Scientist: The starting design is a 90-residue minibinder against a secreted protein/lipoprotein from Frankiaceae.

Target: MAPVGAATLAAYRGMWEDWVALAATGDYQNPRLANHASGRALSLIYKAIYKDRAAGLHSEGRPVLSPKIVAMTPESSPDRATVSDCVDTSPWVSVRSTGERQADSPSGRHAVQALAVLGNGMWKVDQLVIQDLGTC

Starting design: EMSEEYLKFLDSPDFDKFPELFREFVKTNPGSKKFIKKIKNAKSPEEVKKITLKEFKKEVPEAYEIVKDMSPKQLKGLMFFAIAKAEASQ

Folding the sequences together gives this model.
């Protein structure tokens, strides 16, 4: 895999690691959430962590990722990349502060598309679409 | 801090609009860098609210109107999000 493709996937995986880490404590105010995300992707993550915390929930575990790069543009010096993934959220669960698992929480495989952009020498996910359960 | 009113705000058009107003403030106002430093160094949510409302009433009146009635904790969370979002776009 070309070095630029590896850097892109590292940023994509980094975004999920940041999300996992901050969702574990409900720390929606932490600037780490922007380390690998920008634009609408960042807004999506902020809302998700806040909504869980407002419901008295935090997350445990982590999703299983299988991302691949679909396209990079422009070909000769890419600054945009489309990433496709099938994210399995089954091992990533919402838990109440009492330790009880949220019984109605949907989990499983979701098709994901991400647009990564290069800015100031750093790749970040700028747009993120997480499709419904069972789409992959 | 955690409230049904703020949850409604997160699903409203103002949640999309506020970060755009703030990004434009950062892009066009030379005082924004010092403002961001003040917010990051603030000692309490109450201090964040005081600094933010003072600046926005003068420099970004539309953003002021969106946030003026938010609790200090709500506004602190929103401001850290908006700053992170603006800095992520640089």
């Amino acid at each position: 895999m070309a070095p630029v493709g590896a850097a892109t996937l590292a940023a994509y995986r980094g975004m999920w690691e940041d999300w996992v880490a901050l969702a574990a404590t409900g720390d929606y105010q932490n600037p780490r959430l922007a380390n690998h995300a920008s634009g609408r992707a960042l807004s999506l993550i902020y809302k998700a962590i806040y909504k869980d915390r407002a419901a008295g929930l935090h997350s445990e575990g982590r999703p299983v990722l299988s991302p691949k790069i679909v396209a990079m543009t422009p070909e000769s010096s890419p600054d945009r990349a489309t990433v496709s993934d099938c994210v399995d959220t089954s091992p990533w669960v919402s838990v109440r502060s009492t330790g009880e698992r949220q019984a109605d929480s949907p989990s499983g495989r979701h098709a994901v598309q991400a647009l990564a952009v290069l800015g100031n020498g750093m790749w970040k996910v700028d747009q993120l679409v997480i499709q419904d359960l069972g789409t992959c | 801090e955690m409230s049904e009113e703020y949850l409604k705000f997160l699903d409203s058009p103002d949640f999309d609009k506020f970060p755009e107003l703030f990004r434009e403030f950062v892009k066009t106002n030379p005082g924004s860098k010092k403002f961001i430093k003040k917010i990051k160094n603030a000692k309490s949510p109450e201090e964040v609210k005081k600094i933010t409302l003072k600046e926005f009433k003068k420099e970004v009146p539309e953003a002021y109107e969106i946030v003026k009635d938010m609790s200090p904790k709500q506004l602190k969370g929103l401001m850290f999000f908006a700053i992170a979002k603006a800095e992520a776009s640089q």

How does it sit on the target?

Colleague: All structures and outcomes here are computed, and none comes from measurement. The binder's M2, in the opening loop, and Y6, L7 and L10, in helix 1, gather around target Y50, while binder D11 forms a salt bridge with target K51. F15 in binder helix 2 and F81 in helix 6 rest against target S43 and Y46. Farther along, binder K85, A88 and Q90 reach the target's G39, S38 and N120, respectively.

Scientist: Should the L10Y design bind worse than the starting one?

Colleague: Yes, it is predicted to bind far worse. Binder L10 nestles among target Y46, K47 and Y50, and with tyrosine there the binder cannot be placed reliably. The larger, polar-tipped ring probably does not fit.

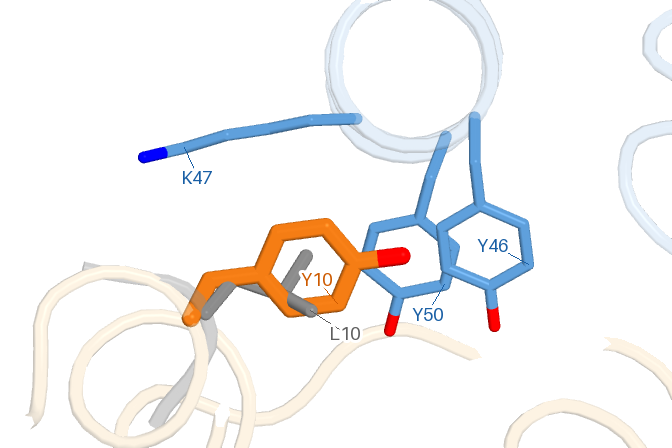
Binder L10Y beside target Y46, K47 and Y50, with the old side chain gray, the new one orange and target residues blue. Only one of the repeated predictions is pictured each time, with dashes for its possible hydrogen bonds; the text counts only contacts that most of the models share.

Scientist: Would Q90E strengthen the grip?

Colleague: No, predicted binding stays roughly where it is. The binder's terminal Q90 makes a backbone hydrogen bond to target N120, which glutamate only grazes. That bond seems to matter little.

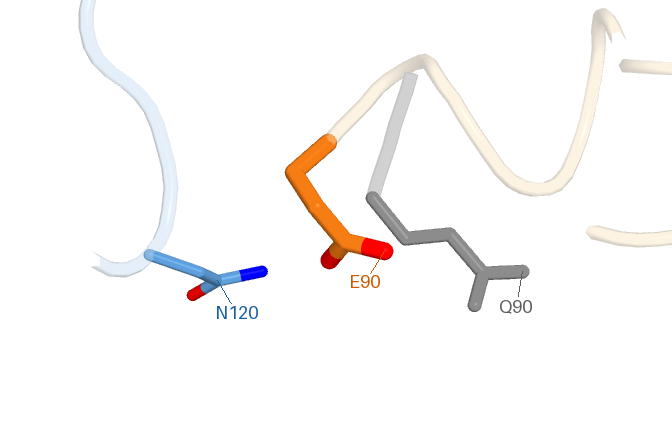
Binder Q90E with target N120.

Scientist: Is F81K better, worse or the same?

Colleague: Far worse, by prediction. The binder's ring lies against target L42, S43 and Y46, whereas the lysine design has no trustworthy bound arrangement. A charged, flexible chain is probably poor cover for this largely nonpolar patch.

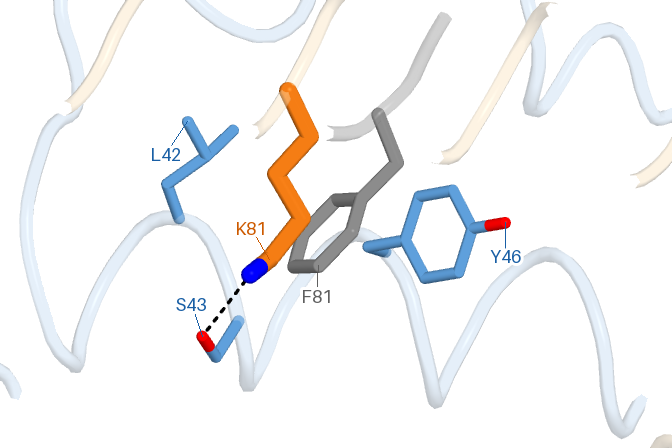
Binder F81K with target L42, S43 and Y46.

Scientist: Should F81Y bind worse than the starting design?

Colleague: Yes, it is expected to. Tyrosine keeps the same neighbors and adds a hydrogen bond to target S43, while binder K85 trades packing against target G39 for a bond to its backbone. Burying the hydroxyl may cost more than those bonds repay.

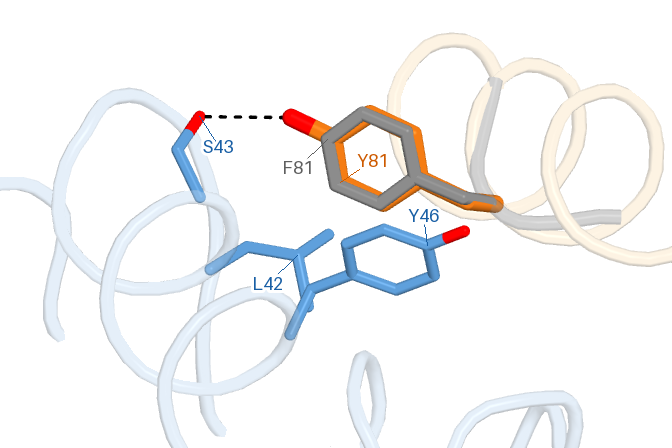
Binder F81Y with target L42, S43 and Y46.

Scientist: Would M2Y+L7F tighten the hold?

Colleague: No, it weakens the modelled grip. Binder M2 spans target Y28, Y50, R53 and A54, but tyrosine reaches only A54. At binder position 7, phenylalanine keeps target Y50 and swaps A54 for K51. Losing methionine's flexible fit is a plausible cause, though neither mutation is isolated.

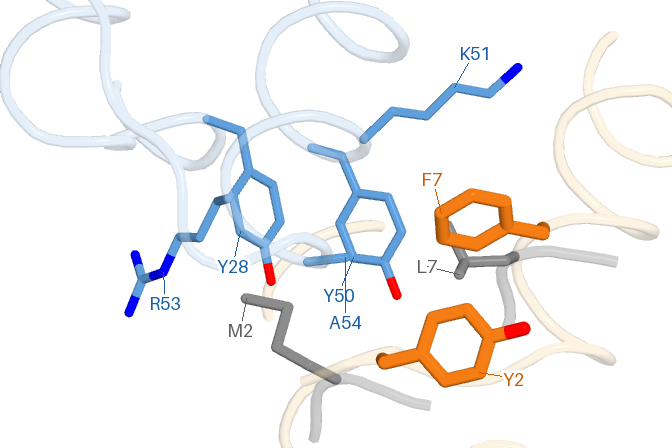
Binder M2Y+L7F with target Y28, Y50, K51, R53 and A54.

Scientist: How does F80K compare with the starting design?

Colleague: Its predicted binding is better, so it becomes the current lead. In binder helix 6, phenylalanine hardly reaches target Q29, while lysine settles against that loop residue. A salt bridge also appears between binder D16 and target R40. A long chain with a charged tip may suit this polar edge better.

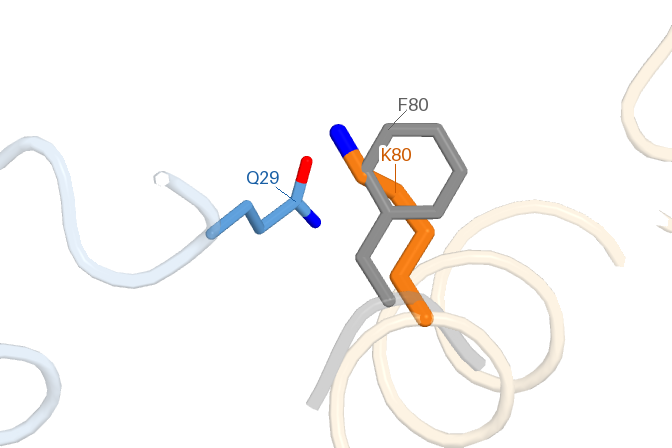
Binder F80K with target Q29.

Scientist: Should adding S32A make the current lead bind worse?

Colleague: No, it is predicted to bind about the same, and the mutation is not kept. Neither residue at this site in binder helix 3 has lasting contact with the target.

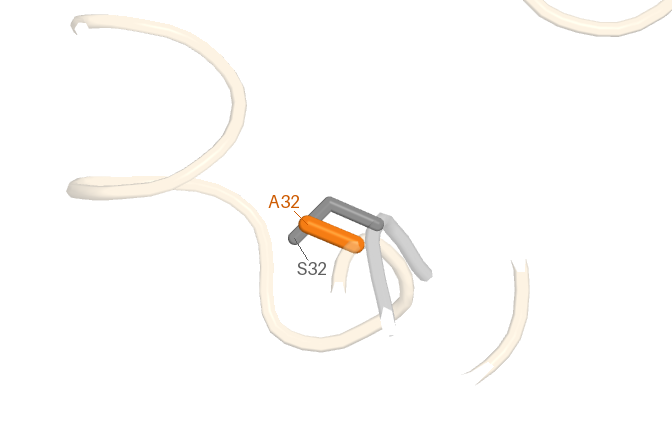
Binder S32A, with no target residue close enough to draw.

Scientist: Would D69N strengthen binding?

Colleague: No, computed binding weakens. The mutation removes a negative charge from a binder loop, but neither residue steadily touches the target, so the contacts do not explain the loss.

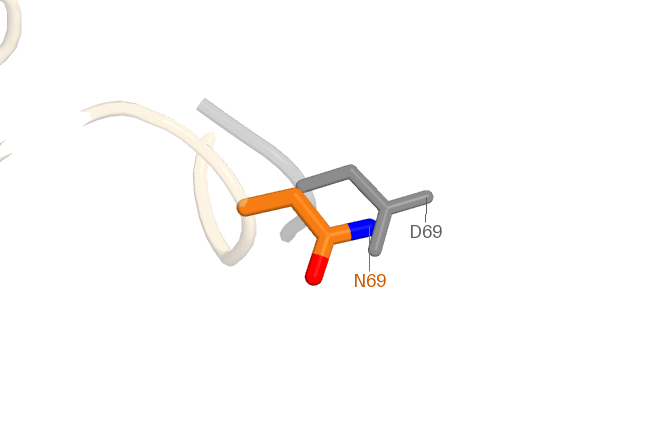
Binder D69N, with no target residue near enough to show.

Scientist: Is P19L better, worse or the same as the current lead?

Colleague: Better in the predictions, and it joins F80K. Proline in binder helix 2 has no persistent target contact; leucine just brushes target S43, and binder K85 loses its hydrogen bond to that serine. This hardly explains a gain. Replacing proline might steady the helix, but that is conjecture.

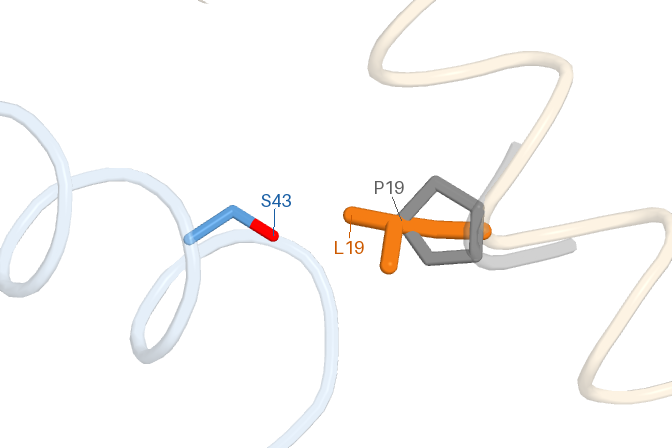
Binder P19L with target S43.

Scientist: Should S71P+K85H bind worse than the current lead?

Colleague: No, it is predicted to bind better, and both mutations carry forward. Histidine in binder helix 6 retains lysine's packing against target G39 and L42 and adds a hydrogen bond to the G39 backbone. Binder F15 also picks up contact with target S43. Binder P71 has no steady partner on the target, though it could stiffen its loop. Either mutation, or both, may be responsible.

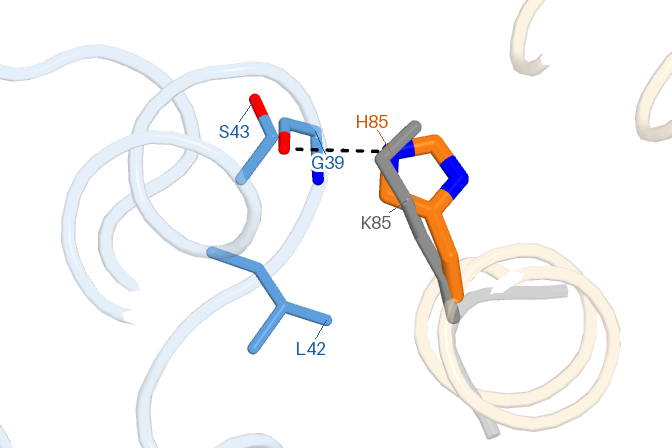
Binder K85H with target G39, L42 and S43.

Scientist: Would G77N+A88F improve the grip?

Colleague: No, the predicted grip is weaker. Binder position 77 keeps its backbone hydrogen bond to target Q29. Binder A88 sits against target S38 and bonds through its backbone to K124, whereas phenylalanine gives these up for target A34. The ring may be too bulky for that close approach, although G77N could contribute.

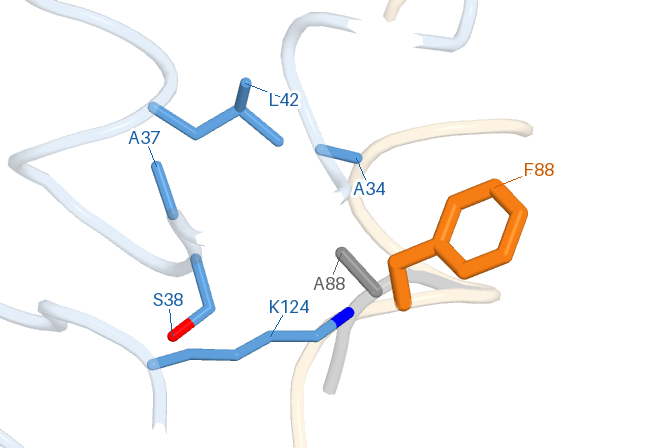
Binder A88F with target A34, A37, S38, L42 and K124.

Scientist: Where does F81T+Q90H stand against the current lead?

Colleague: Its computed binding is far worse. Threonine still meets target L42 and Y46 but loses S43, and histidine drops the backbone bond to target N120. Binder K80 and A88 also lose their packing against target Q29 and S38. New contacts, including a salt bridge from binder E1 to target R53, do not compensate. Given the earlier single mutations, I suspect the missing ring, but this pair cannot establish that.

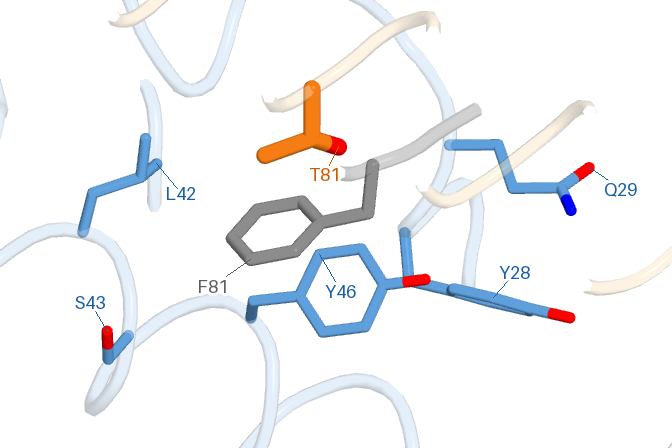
Binder F81T with target Y28, Q29, L42, S43 and Y46.

Scientist: Should we expect H85S to bind worse?

Colleague: No, about the same is predicted, and histidine stays. Serine loses the packing and hydrogen bond at target G39 and only skims L42, while binder F15 loses contact with target S43. Those contacts look dispensable, which cautions against crediting them for the gain from S71P+K85H.

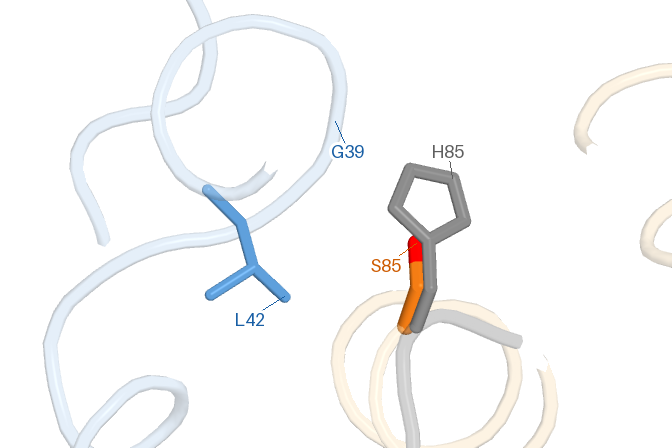
Binder H85S with target G39 and L42.

Scientist: Would M2V+Y6F strengthen the hold?

Colleague: No, modelled binding hardly moves. Valine keeps target Y50, R53 and A54 but misses Y28. Phenylalanine still lies against target Y50 but lacks the hydroxyl that bonds to Y46. The retained packing is apparently enough.

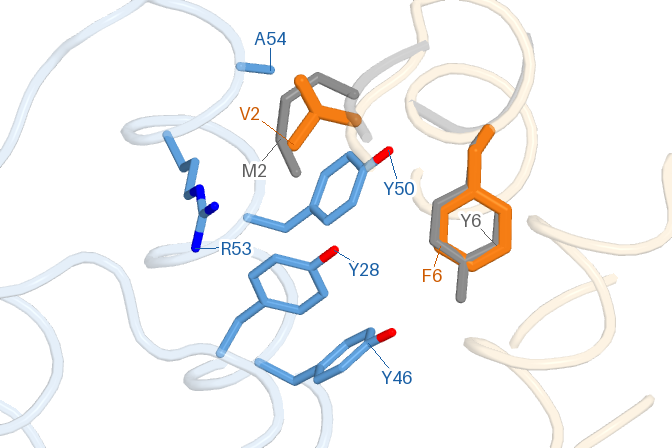
Binder M2V+Y6F with target Y28, Y46, Y50, R53 and A54.

Scientist: Is K80F+H85K, which restores two starting residues, better, worse or the same?

Colleague: Far worse, according to the predictions. Phenylalanine loses contact with target Q29, and lysine stays against target G39 and L42 without the backbone bond. Binder D16 loses its salt bridge to target R40, and binder F15 its contact with target S43. This agrees with the benefit of F80K alone, though each reversal's share is unknown.

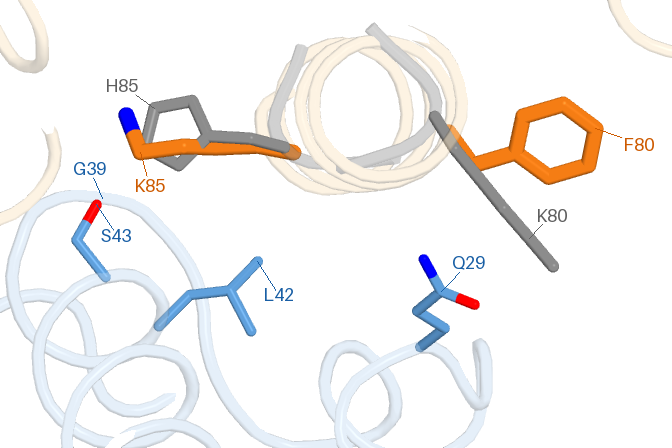
Binder K80F+H85K with target Q29, G39, L42 and S43.

Scientist: Should L7Y bind worse than the current lead?

Colleague: No, it is expected to bind about as well. In the current lead, binder L7 lies against target Y50 and K51, and tyrosine does likewise. This site seems to have room for a ring.

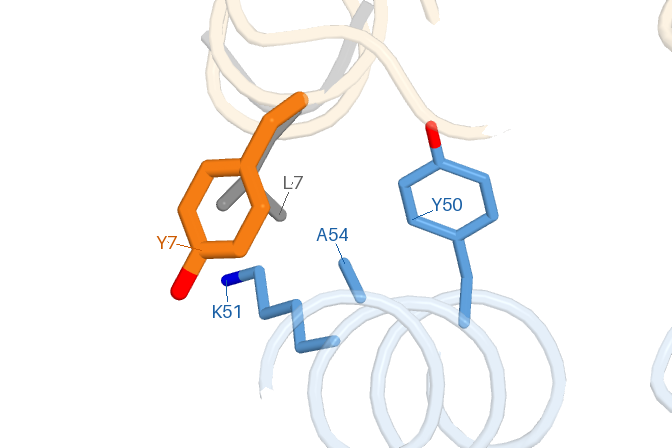
Binder L7Y with target Y50, K51 and A54.

Scientist: Would K80F+F81I give a firmer grip?

Colleague: No, predicted binding weakens. Binder F80 now spreads across target Q29, N30, P31 and L33, while isoleucine keeps target L42 and Y46 but loses S43. Binder F15 loses its packing against target S43 and Y46, and binder L10 exchanges packing against target K47 for a backbone hydrogen bond. Extra contact at the edge seems not to repay a loosened center, although the mutations' effects cannot be separated.

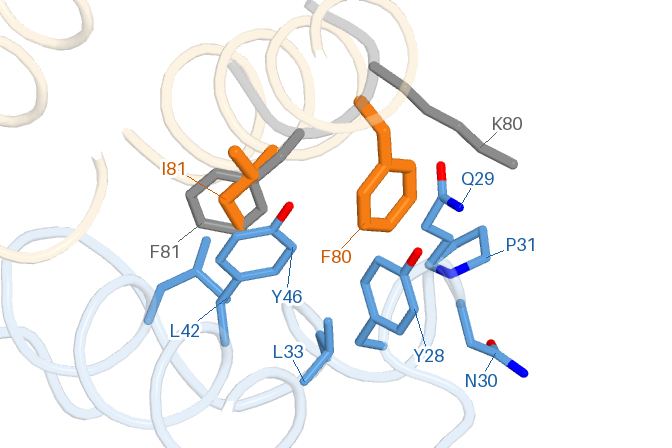
Binder K80F+F81I with target Y28, Q29, N30, P31, L33, L42 and Y46.

Scientist: Is M2V+F15W better, worse or the same?

Colleague: About the same in predicted binding, so the current lead stands. Valine again gives up target Y28. Tryptophan keeps target Y46 and K47 and hydrogen-bonds to S43, which binder F81 no longer rests against. Binder Y6 gains packing against target Y46, and binder L10 a backbone bond to target K47. Gains and losses may cancel.

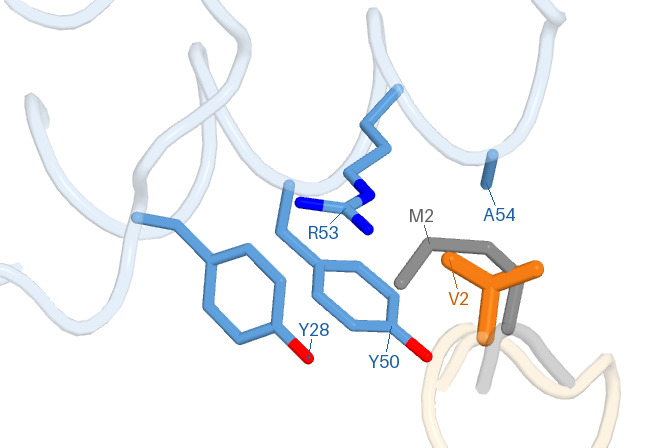
Binder M2V with target Y28, Y50, R53 and A54.

Scientist: Which design is best overall?

Colleague: The one carrying P19L+S71P+F80K+K85H. It is predicted to bind far better than the starting design, with a confidently modelled interface.

Final design: EMSEEYLKFLDSPDFDKFLELFREFVKTNPGSKKFIKKIKNAKSPEEVKKITLKEFKKEVPEAYEIVKDMPPKQLKGLMKFAIAHAEASQ

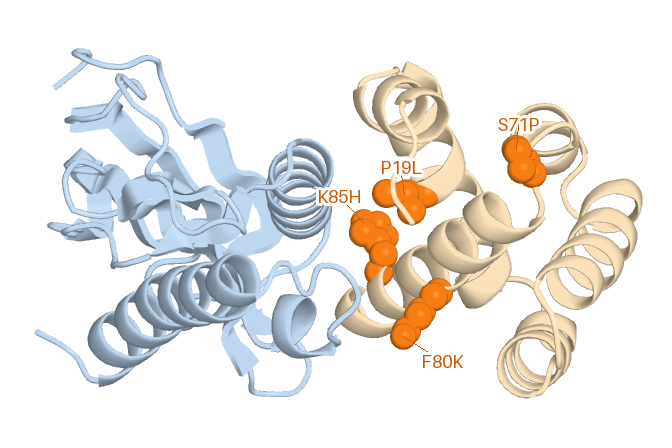
The whole final complex, with the target pale blue, the binder pale orange and the side chains that differ from the start as orange spheres.

Scientist: What does this target want from a binder?

Colleague: The predictions favor nonpolar cover along the target's helical face from L42 to A54. At its center, they favor leucine at binder position 10, phenylalanine at 81 and an aromatic ring at 15, where tryptophan is tolerated alongside M2V. Around target Y50 there is more freedom: binder position 7 accepts leucine or tyrosine, and positions 2 and 6 accept valine and phenylalanine together.

At the edge, they favor lysine at binder position 80 beside target Q29, accompanied by the salt bridge from binder D16 to target R40. In the binder, leucine is also preferred to proline at 19, and P71 does well with either histidine or serine at 85.

They argue against tyrosine at binder position 10, lysine or tyrosine at 81, and D69N. Threonine or isoleucine at 81 and large rings at 2 or 88 are suspect too, though seen only in pairs. An added hydrogen bond or a wider contact patch does not by itself improve predicted binding.